Student: The site on our target, photoactive yellow protein, includes its lone cysteine, the residue that carries the chromophore in nature.

The target sequence is MSKFIDPNILGKLGTLAQAEADGYPFGIVKVDESGKILLYNKYESELANVPIQTAVGKNFFTEVAICTNNRIFYGRFKEGMISGDLDIAFNYVFTYKMKPTNVVIHLYHDKGTNSNWIFVKLR

The starting minibinder, 71 residues long, is SREARIVKTSIPIIRDVAENSNDLDTLIIALPGTLFLLHYLPDYITPEERAELNALQEELEDRIEAVEAAQ

This is the structural model for those sequences.
């Protein structure tokens, strides 16, 4: 499992605003413990073909990225919410409009800010 | 109907992937296939086909975890 997020980025998640998030060459999605999208960066919006304003406020797993609503993705997120520990990376395939896209996923819970993050990189 | 034919032809393909593939990406793609049939075509699925699709979804999830652990 290849974790790909620079520790310096992980250290500033508490102050990461939309404008800065939009500058990164990978997907950044902030969610609450239920999966509700709080921040959805430009990279992910373009990759998924989902407008940012459409995504924010919706559930990532059950409304925006339905292909993740299984034990492999959403299940691992939920286990992390129960345990309070989430810092895992795994290969996945997103099916945007049934078009398969090979990605690496990094699920991260930032204990300092009590925030949850989904990072998406093409592979 | 066309939809019922899609279900009948898709199930054997998904079953073969679940039982025989050791390619992680192939297994992961098959999960959306089962979700598509169950979520978008529910009226075209017999009770027997629904039971098999549910079992295949669980099998795919188990196989993905096993293949990941072996890599």
């Amino acid at each position: 499992m290849s974790k790909f997020i620079d520790p310096n980025i992980l250290g500033k998640l508490g102050t990461l605003a939309q404008a800065e998030a939009d500058g990164y060459p990978f997907g950044i999605v902030k969610v609450d413990e239920s999966g509700k999208i709080l921040l959805y960066n430009k990279y992910e919006s373009e990759l998924a073909n989902v407008p940012i304003q459409t995504a924010v406020g919706k559930n990532f797993f059950t409304e925006v990225a339905i292909c993740t609503n299984n034990r492999i993705f959403y299940g691992r997120f939920k286990e992390g919410m129960i345990s309070g520990d989430l810092d895992i990376a795994f290969n996945y395939v997103f099916t945007y409009k049934m078009k398969p896209t090979n990605v690496v996923i990094h699920l991260y819970h930032d204990k300092g800010t009590n925030s949850n993050w989904i990072f998406v990189k093409l592979r | 109907s066309r939809e019922a034919r899609i279900v009948k032809t898709s199930i054997p393909i998904i079953r073969d992937v679940a039982e025989n593939s050791n390619d992680l990406d192939t297994l992961i793609i098959a999960l959306p296939g089962t979700l598509f049939l169950l979520h978008y075509l529910p009226d075209y699925i017999t009770p027997e086909e629904r039971a098999e699709l549910n079992a295949l979804q669980e099998e795919l999830e188990d196989r993905i975890e096993a293949v990941e652990a072996a890599q």

How do they meet?

Tutor: Binder helix 2 lies against a target strand around Tyr92 and Val93, while acidic residues on helix 3 pair with target Arg71 and Arg76. All structures and changes in binding here are computed, not measured.

Student: What comes of leucine 35 to serine with aspartate 43 to glutamate?

Tutor: Computed binding goes up, and this becomes the reference, the design that later mutations build on. In helix 2, Leu35 only grazes target Ile66 and Asn69, whereas serine sits against Cys67 and hydrogen-bonds to Asn70 and the Asn69 backbone. Position 43 has no lasting contact either way, so serine is the likelier cause, though this round cannot separate them.

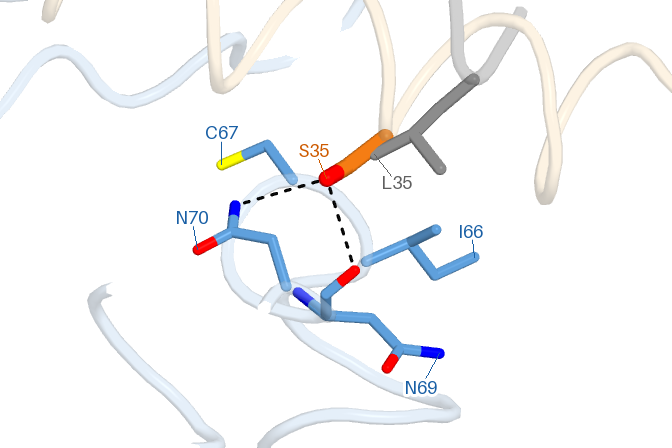
Leucine 35 to serine near target Ile66, Cys67, Asn69 and Asn70, with the old side chain gray, the new one orange and target residues blue. In every panel, a dashed line is a polar contact in that particular model; a bond that most other predictions lack is treated as absent in the text.

Student: And leucine 31 to arginine with glutamate 61 to aspartate?

Tutor: The pair is far inferior by the score and is dropped. In the reference, Leu31 rests on target Asn70 and Ile72, and helix 3's Glu61 holds Arg71 by a salt bridge and a hydrogen bond to its backbone. The mutant cannot be placed reliably, so blaming a charge beside Ile72 or the shorter acid is conjecture.

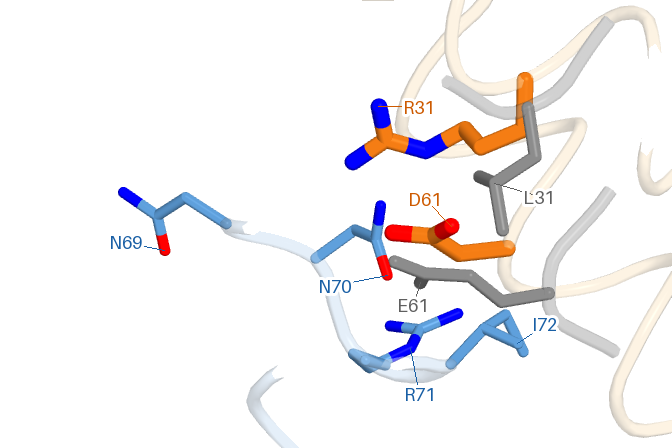
Leucine 31 to arginine and glutamate 61 to aspartate, with target Asn69, Asn70, Arg71 and Ile72.

Student: What about leucine 24 to glutamate?

Tutor: It is predicted to strengthen binding and is kept. Leucine finds no stable partner from this spot on helix 2, but glutamate hydrogen-bonds to target Asn91. That polar match may outweigh the lost contacts of binder Phe36 with target Met98 and binder His39 with target Ile66.

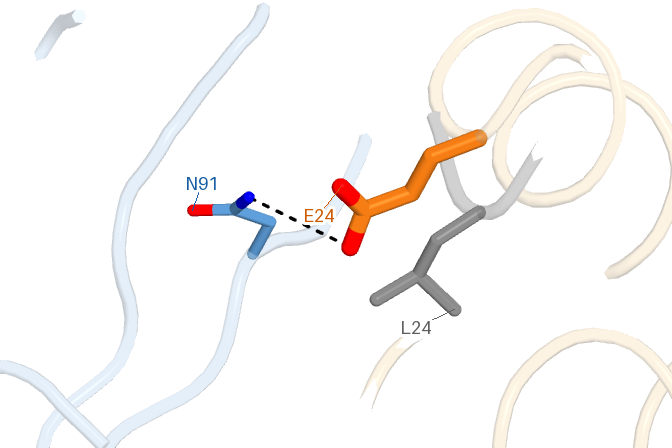
Leucine 24 to glutamate, beside target Asn91.

Student: Isoleucine 29 to tryptophan, together with glutamate 65 to tyrosine?

Tutor: Computed binding goes down, so the reference stands. Tryptophan leans on target Val93, as isoleucine does. Tyr65 hydrogen-bonds to the backbone of target Arg71 but gives up the salt bridge, and binder Glu24 loses its bond to Asn91. Either the missing charge or the added bulk could be responsible.

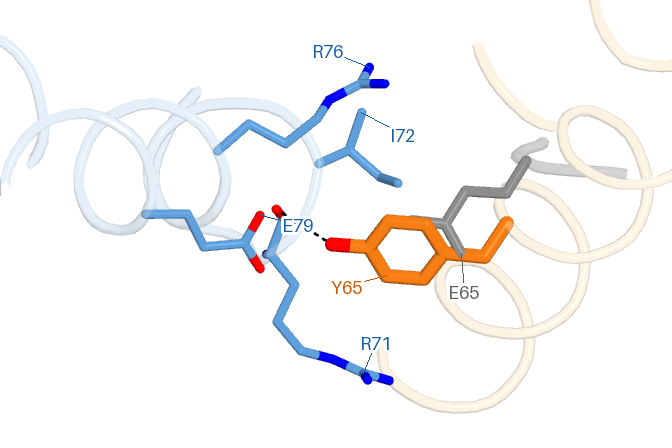
Glutamate 65 to tyrosine, with target Arg71, Ile72, Arg76 and Glu79.

Student: How does proline 32 to asparagine fare?

Tutor: This design is predicted to bind more tightly and becomes the reference. Proline, midway along helix 2, touches target Cys67 and Tyr92 but has no polar side chain. Asparagine stays against Cys67 and hydrogen-bonds to Tyr92, Thr95 and the Val93 backbone. That apparently repays some losses nearby, including binder Ser35's bond to target Asn70.

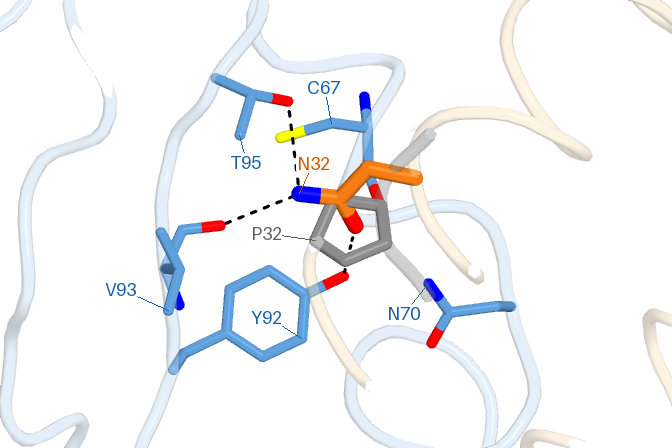
Proline 32 to asparagine, among target Cys67, Tyr92, Val93 and Thr95.

Student: Histidine 39 to asparagine, plus tyrosine 40 to tryptophan?

Tutor: Computed binding is about level, and neither is kept. The shorter Asn39 gives up histidine's hydrogen bond to target Asn69, while Trp40 retains tyrosine's contact with target Ile66 but not Tyr96. This end of helix 2 seems tolerant.

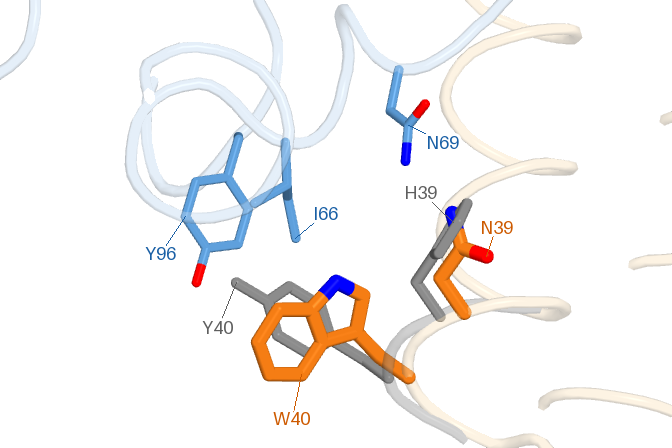
Histidine 39 to asparagine and tyrosine 40 to tryptophan, near target Ile66, Asn69 and Tyr96.

Student: What does arginine 2 to isoleucine do?

Tutor: Predicted binding hardly moves, so arginine stays. Neither side chain engages the target steadily from this position in helix 1.

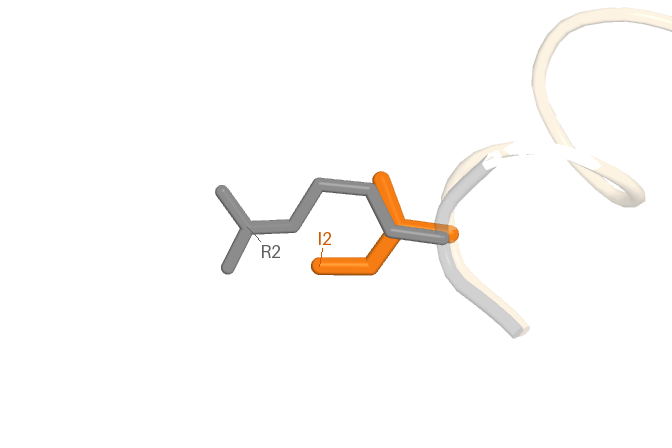
Arginine 2 to isoleucine, with no target residue close enough to draw.

Student: And isoleucine 64 to tryptophan?

Tutor: It is predicted to weaken binding and is discarded. Ile64, on helix 3, rests against target Ile72, and tryptophan reaches Arg76 as well. However, binder Glu65 comes off Ile72, and binder His39 loses its hydrogen bond to Asn69. The large ring may disturb the surrounding fit.

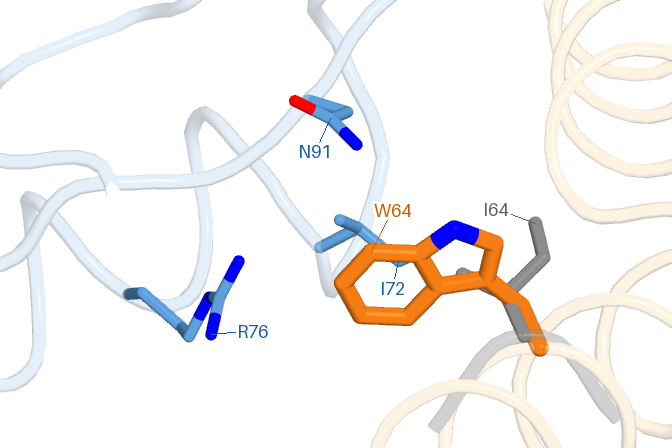
Isoleucine 64 to tryptophan, with target Ile72, Arg76 and Asn91.

Student: Asparagine 32 to leucine, with glutamine 57 to lysine?

Tutor: They roughly tie with the reference by the score and are not adopted. Leucine trades asparagine's hydrogen bonds for nonpolar contact with target Cys67, Tyr92 and Val93. On helix 3, Lys57 bonds to the backbone of target Asn69, a residue glutamine only brushes. Packing may substitute for the lost bonds, or lysine may mask a cost.

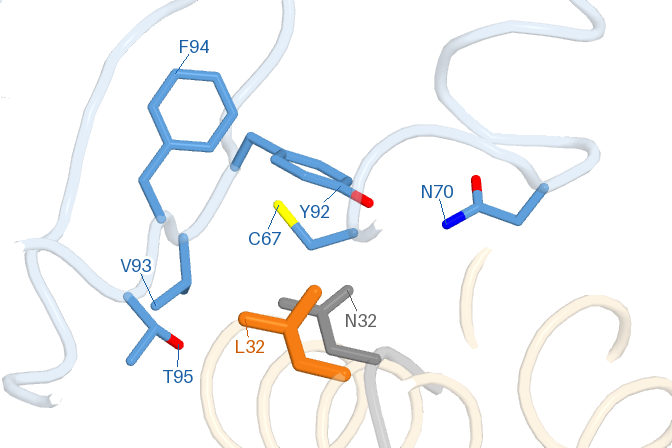
Asparagine 32 to leucine, among target Cys67, Tyr92, Val93 and Thr95.

Student: What about phenylalanine 36 to valine and isoleucine 45 to leucine?

Tutor: The result is superior by the score, and both are carried forward. Phe36 touches target Tyr96, whereas valine settles on Ile66 and Cys67. Binder Ser35 also regains its bond to target Asn70 and adds one to the Cys67 backbone, suggesting that a smaller neighbor lets helix 2 seat better. Loop position 45 has no lasting target contact, though its contribution is not isolated.

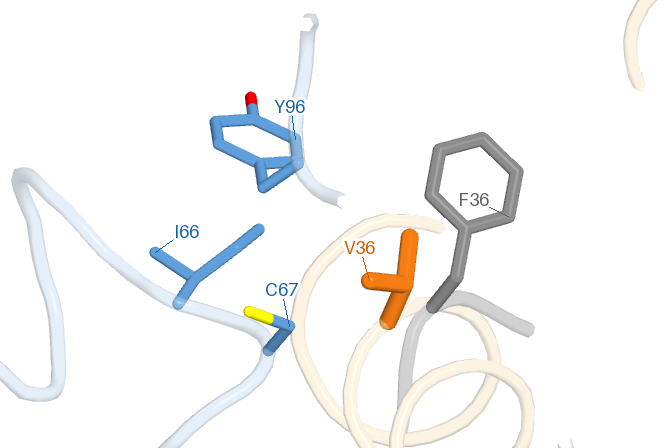
Phenylalanine 36 to valine, near target Ile66, Cys67 and Tyr96.

Student: Glutamate 24 to alanine, with asparagine 32 to aspartate?

Tutor: Computed binding is essentially unchanged, and the reference holds. Alanine loses the bond to target Asn91. Aspartate, shaped like asparagine, still bonds to target Tyr92 and Thr95, though not to the Val93 backbone. Unless the mutations offset each other, the Asn91 bond is dispensable, and the earlier gain at 24 may partly reflect removing leucine.

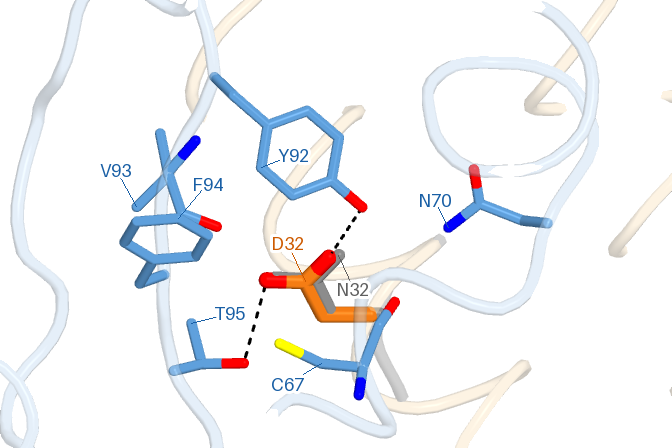
Asparagine 32 to aspartate, among target Cys67, Tyr92, Val93 and Thr95.

Student: And asparagine 32 to arginine with glutamine 57 to tyrosine?

Tutor: That design is predicted to bind far more weakly and is set aside. Arginine keeps a bond to target Thr95 but loses those to Tyr92 and Val93, while Tyr57 gains contact with Asn70 and the Asn69 backbone. Binder Ile29, Leu31 and Ser35 all shed contacts. Arginine may be too long here, but tyrosine could share the blame.

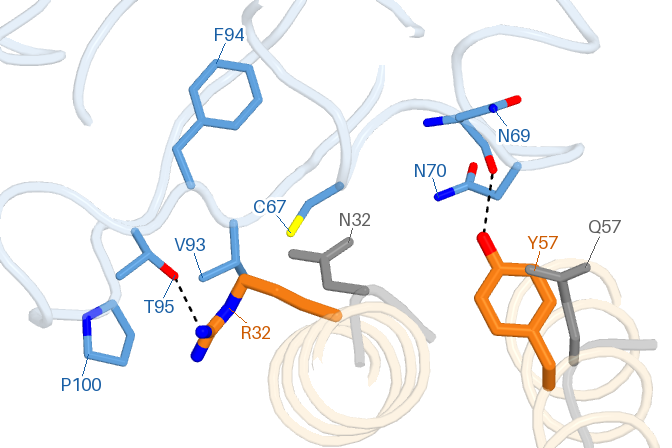
Asparagine 32 to arginine and glutamine 57 to tyrosine, with target Cys67, Asn69, Asn70, Val93 and Thr95.

Student: How about aspartate 25 to glutamate and serine 35 to histidine?

Tutor: Computed binding goes down sharply, so neither stays. Glu25 preserves aspartate's salt bridge to target Arg123. His35 bonds to the target backbone at Ile66 and Asn69 but lacks serine's bonds to Cys67 and Asn70, and binder Val36 and His39 lose packing. Crowding at 35 is plausible, though not tested alone.

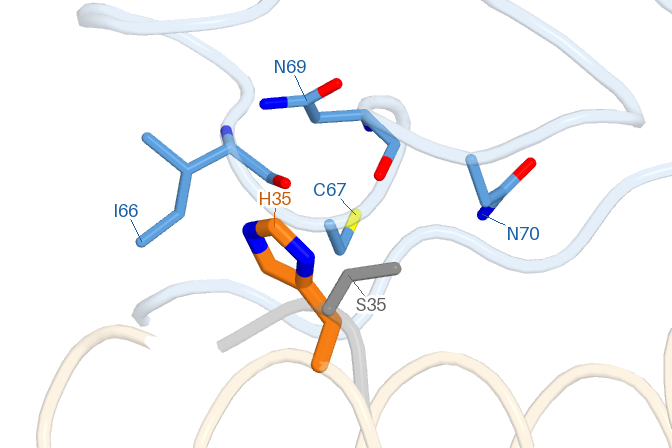
Serine 35 to histidine, beside target Ile66, Cys67, Asn69 and Asn70.

Student: What happens with serine 35 to leucine and valine 36 to phenylalanine?

Tutor: Restoring these starting residues is predicted to weaken binding, so serine and valine remain. Leucine touches target Cys67 and Asn70 without hydrogen bonding, and phenylalanine has no stable contact to replace valine's with Ile66 and Cys67. Since binder Glu43 and Leu45 are still present, this round supports the small pair at 35 and 36 in its own right.

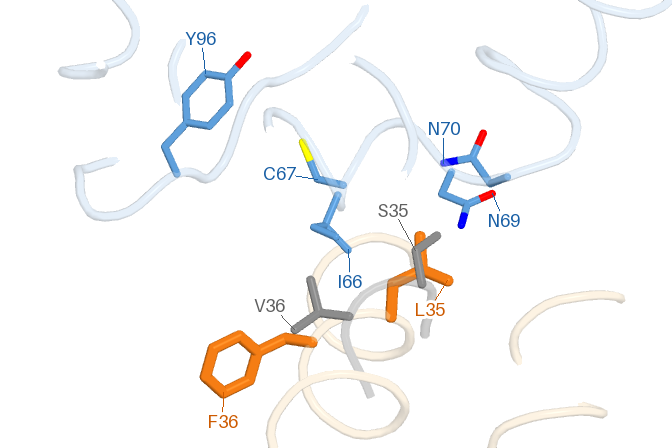
Serine 35 to leucine and valine 36 to phenylalanine, with target Ile66, Cys67, Asn69, Asn70 and Tyr96.

Student: Isoleucine 28 to leucine?

Tutor: The two are comparable by the score, and isoleucine is retained. Both lie against target Tyr92 and Val93, which seem to accept either branching pattern.

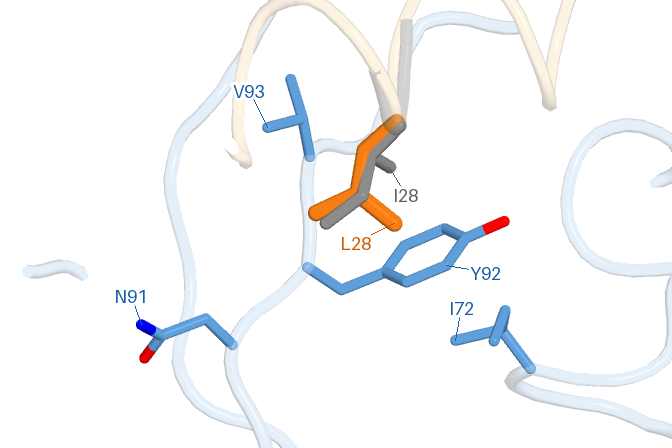
Isoleucine 28 to leucine, near target Ile72, Asn91, Tyr92 and Val93.

Student: And aspartate 62 to glutamate?

Tutor: Predicted binding stays about the same, and aspartate remains. Its salt bridge with target Arg71 dwindles to a glancing contact with glutamate, perhaps cheaply because binder Glu61 and Glu65 also pair with that arginine.

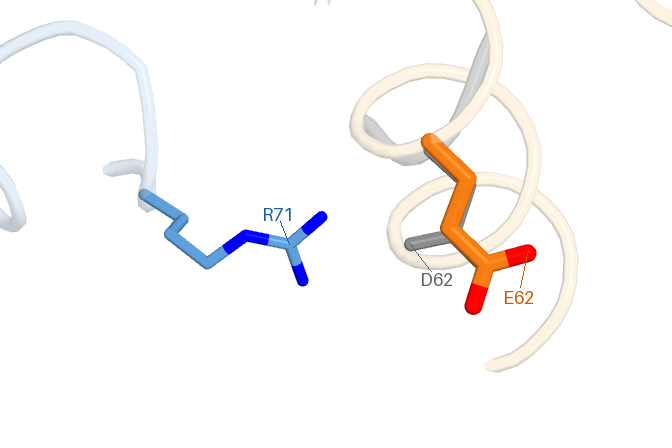
Aspartate 62 to glutamate, beside target Arg71.

Student: Which design comes out best overall?

Tutor: The one carrying Glu24, Asn32, Ser35, Val36, Glu43 and Leu45. It is predicted to bind far more tightly than the start, with a confidently modelled interface.

Its sequence is SREARIVKTSIPIIRDVAENSNDEDTLIIALNGTSVLLHYLPEYLTPEERAELNALQEELEDRIEAVEAAQ

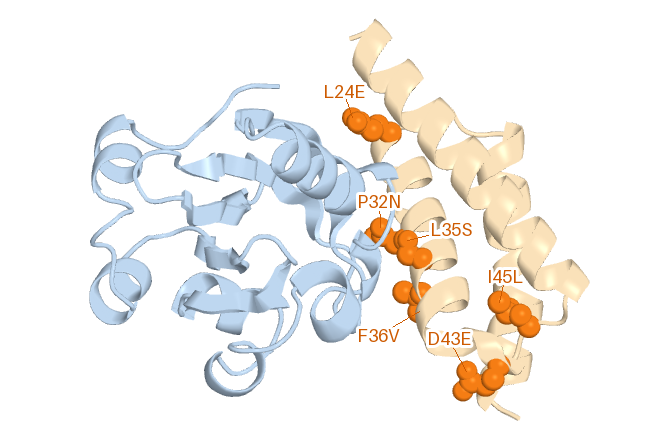
The whole final complex, with the target pale blue, the binder pale orange and side chains that differ from the start as orange spheres.

Student: So what does this target want from a binder?

Tutor: The predictions favor compact side chains where helix 2 meets target Cys67: serine at 35 to bond with Asn70 and the nearby backbone, valine at 36 against Ile66, and asparagine at 32 toward Tyr92 and Thr95. Aspartate or leucine at 32 appears tolerable in the pairs tried. Aliphatic residues at binder 28, 29, 31 and 64 cover target Tyr92, Val93 and Ile72. Around them, binder acids meet polar partners: 24 with Asn91, 25 with Arg123, 61 and 65 with Arg71, and 68 with Arg76. The salt bridge from 62 seems optional.

The predictions disfavor leucine at 24, proline at 32 and tryptophan at 64. From paired mutations, and so less certainly, they also warn against arginine at 31 or 32, bulk at 29, 35 or 36, and shortening Glu61 or removing the charge of Glu65.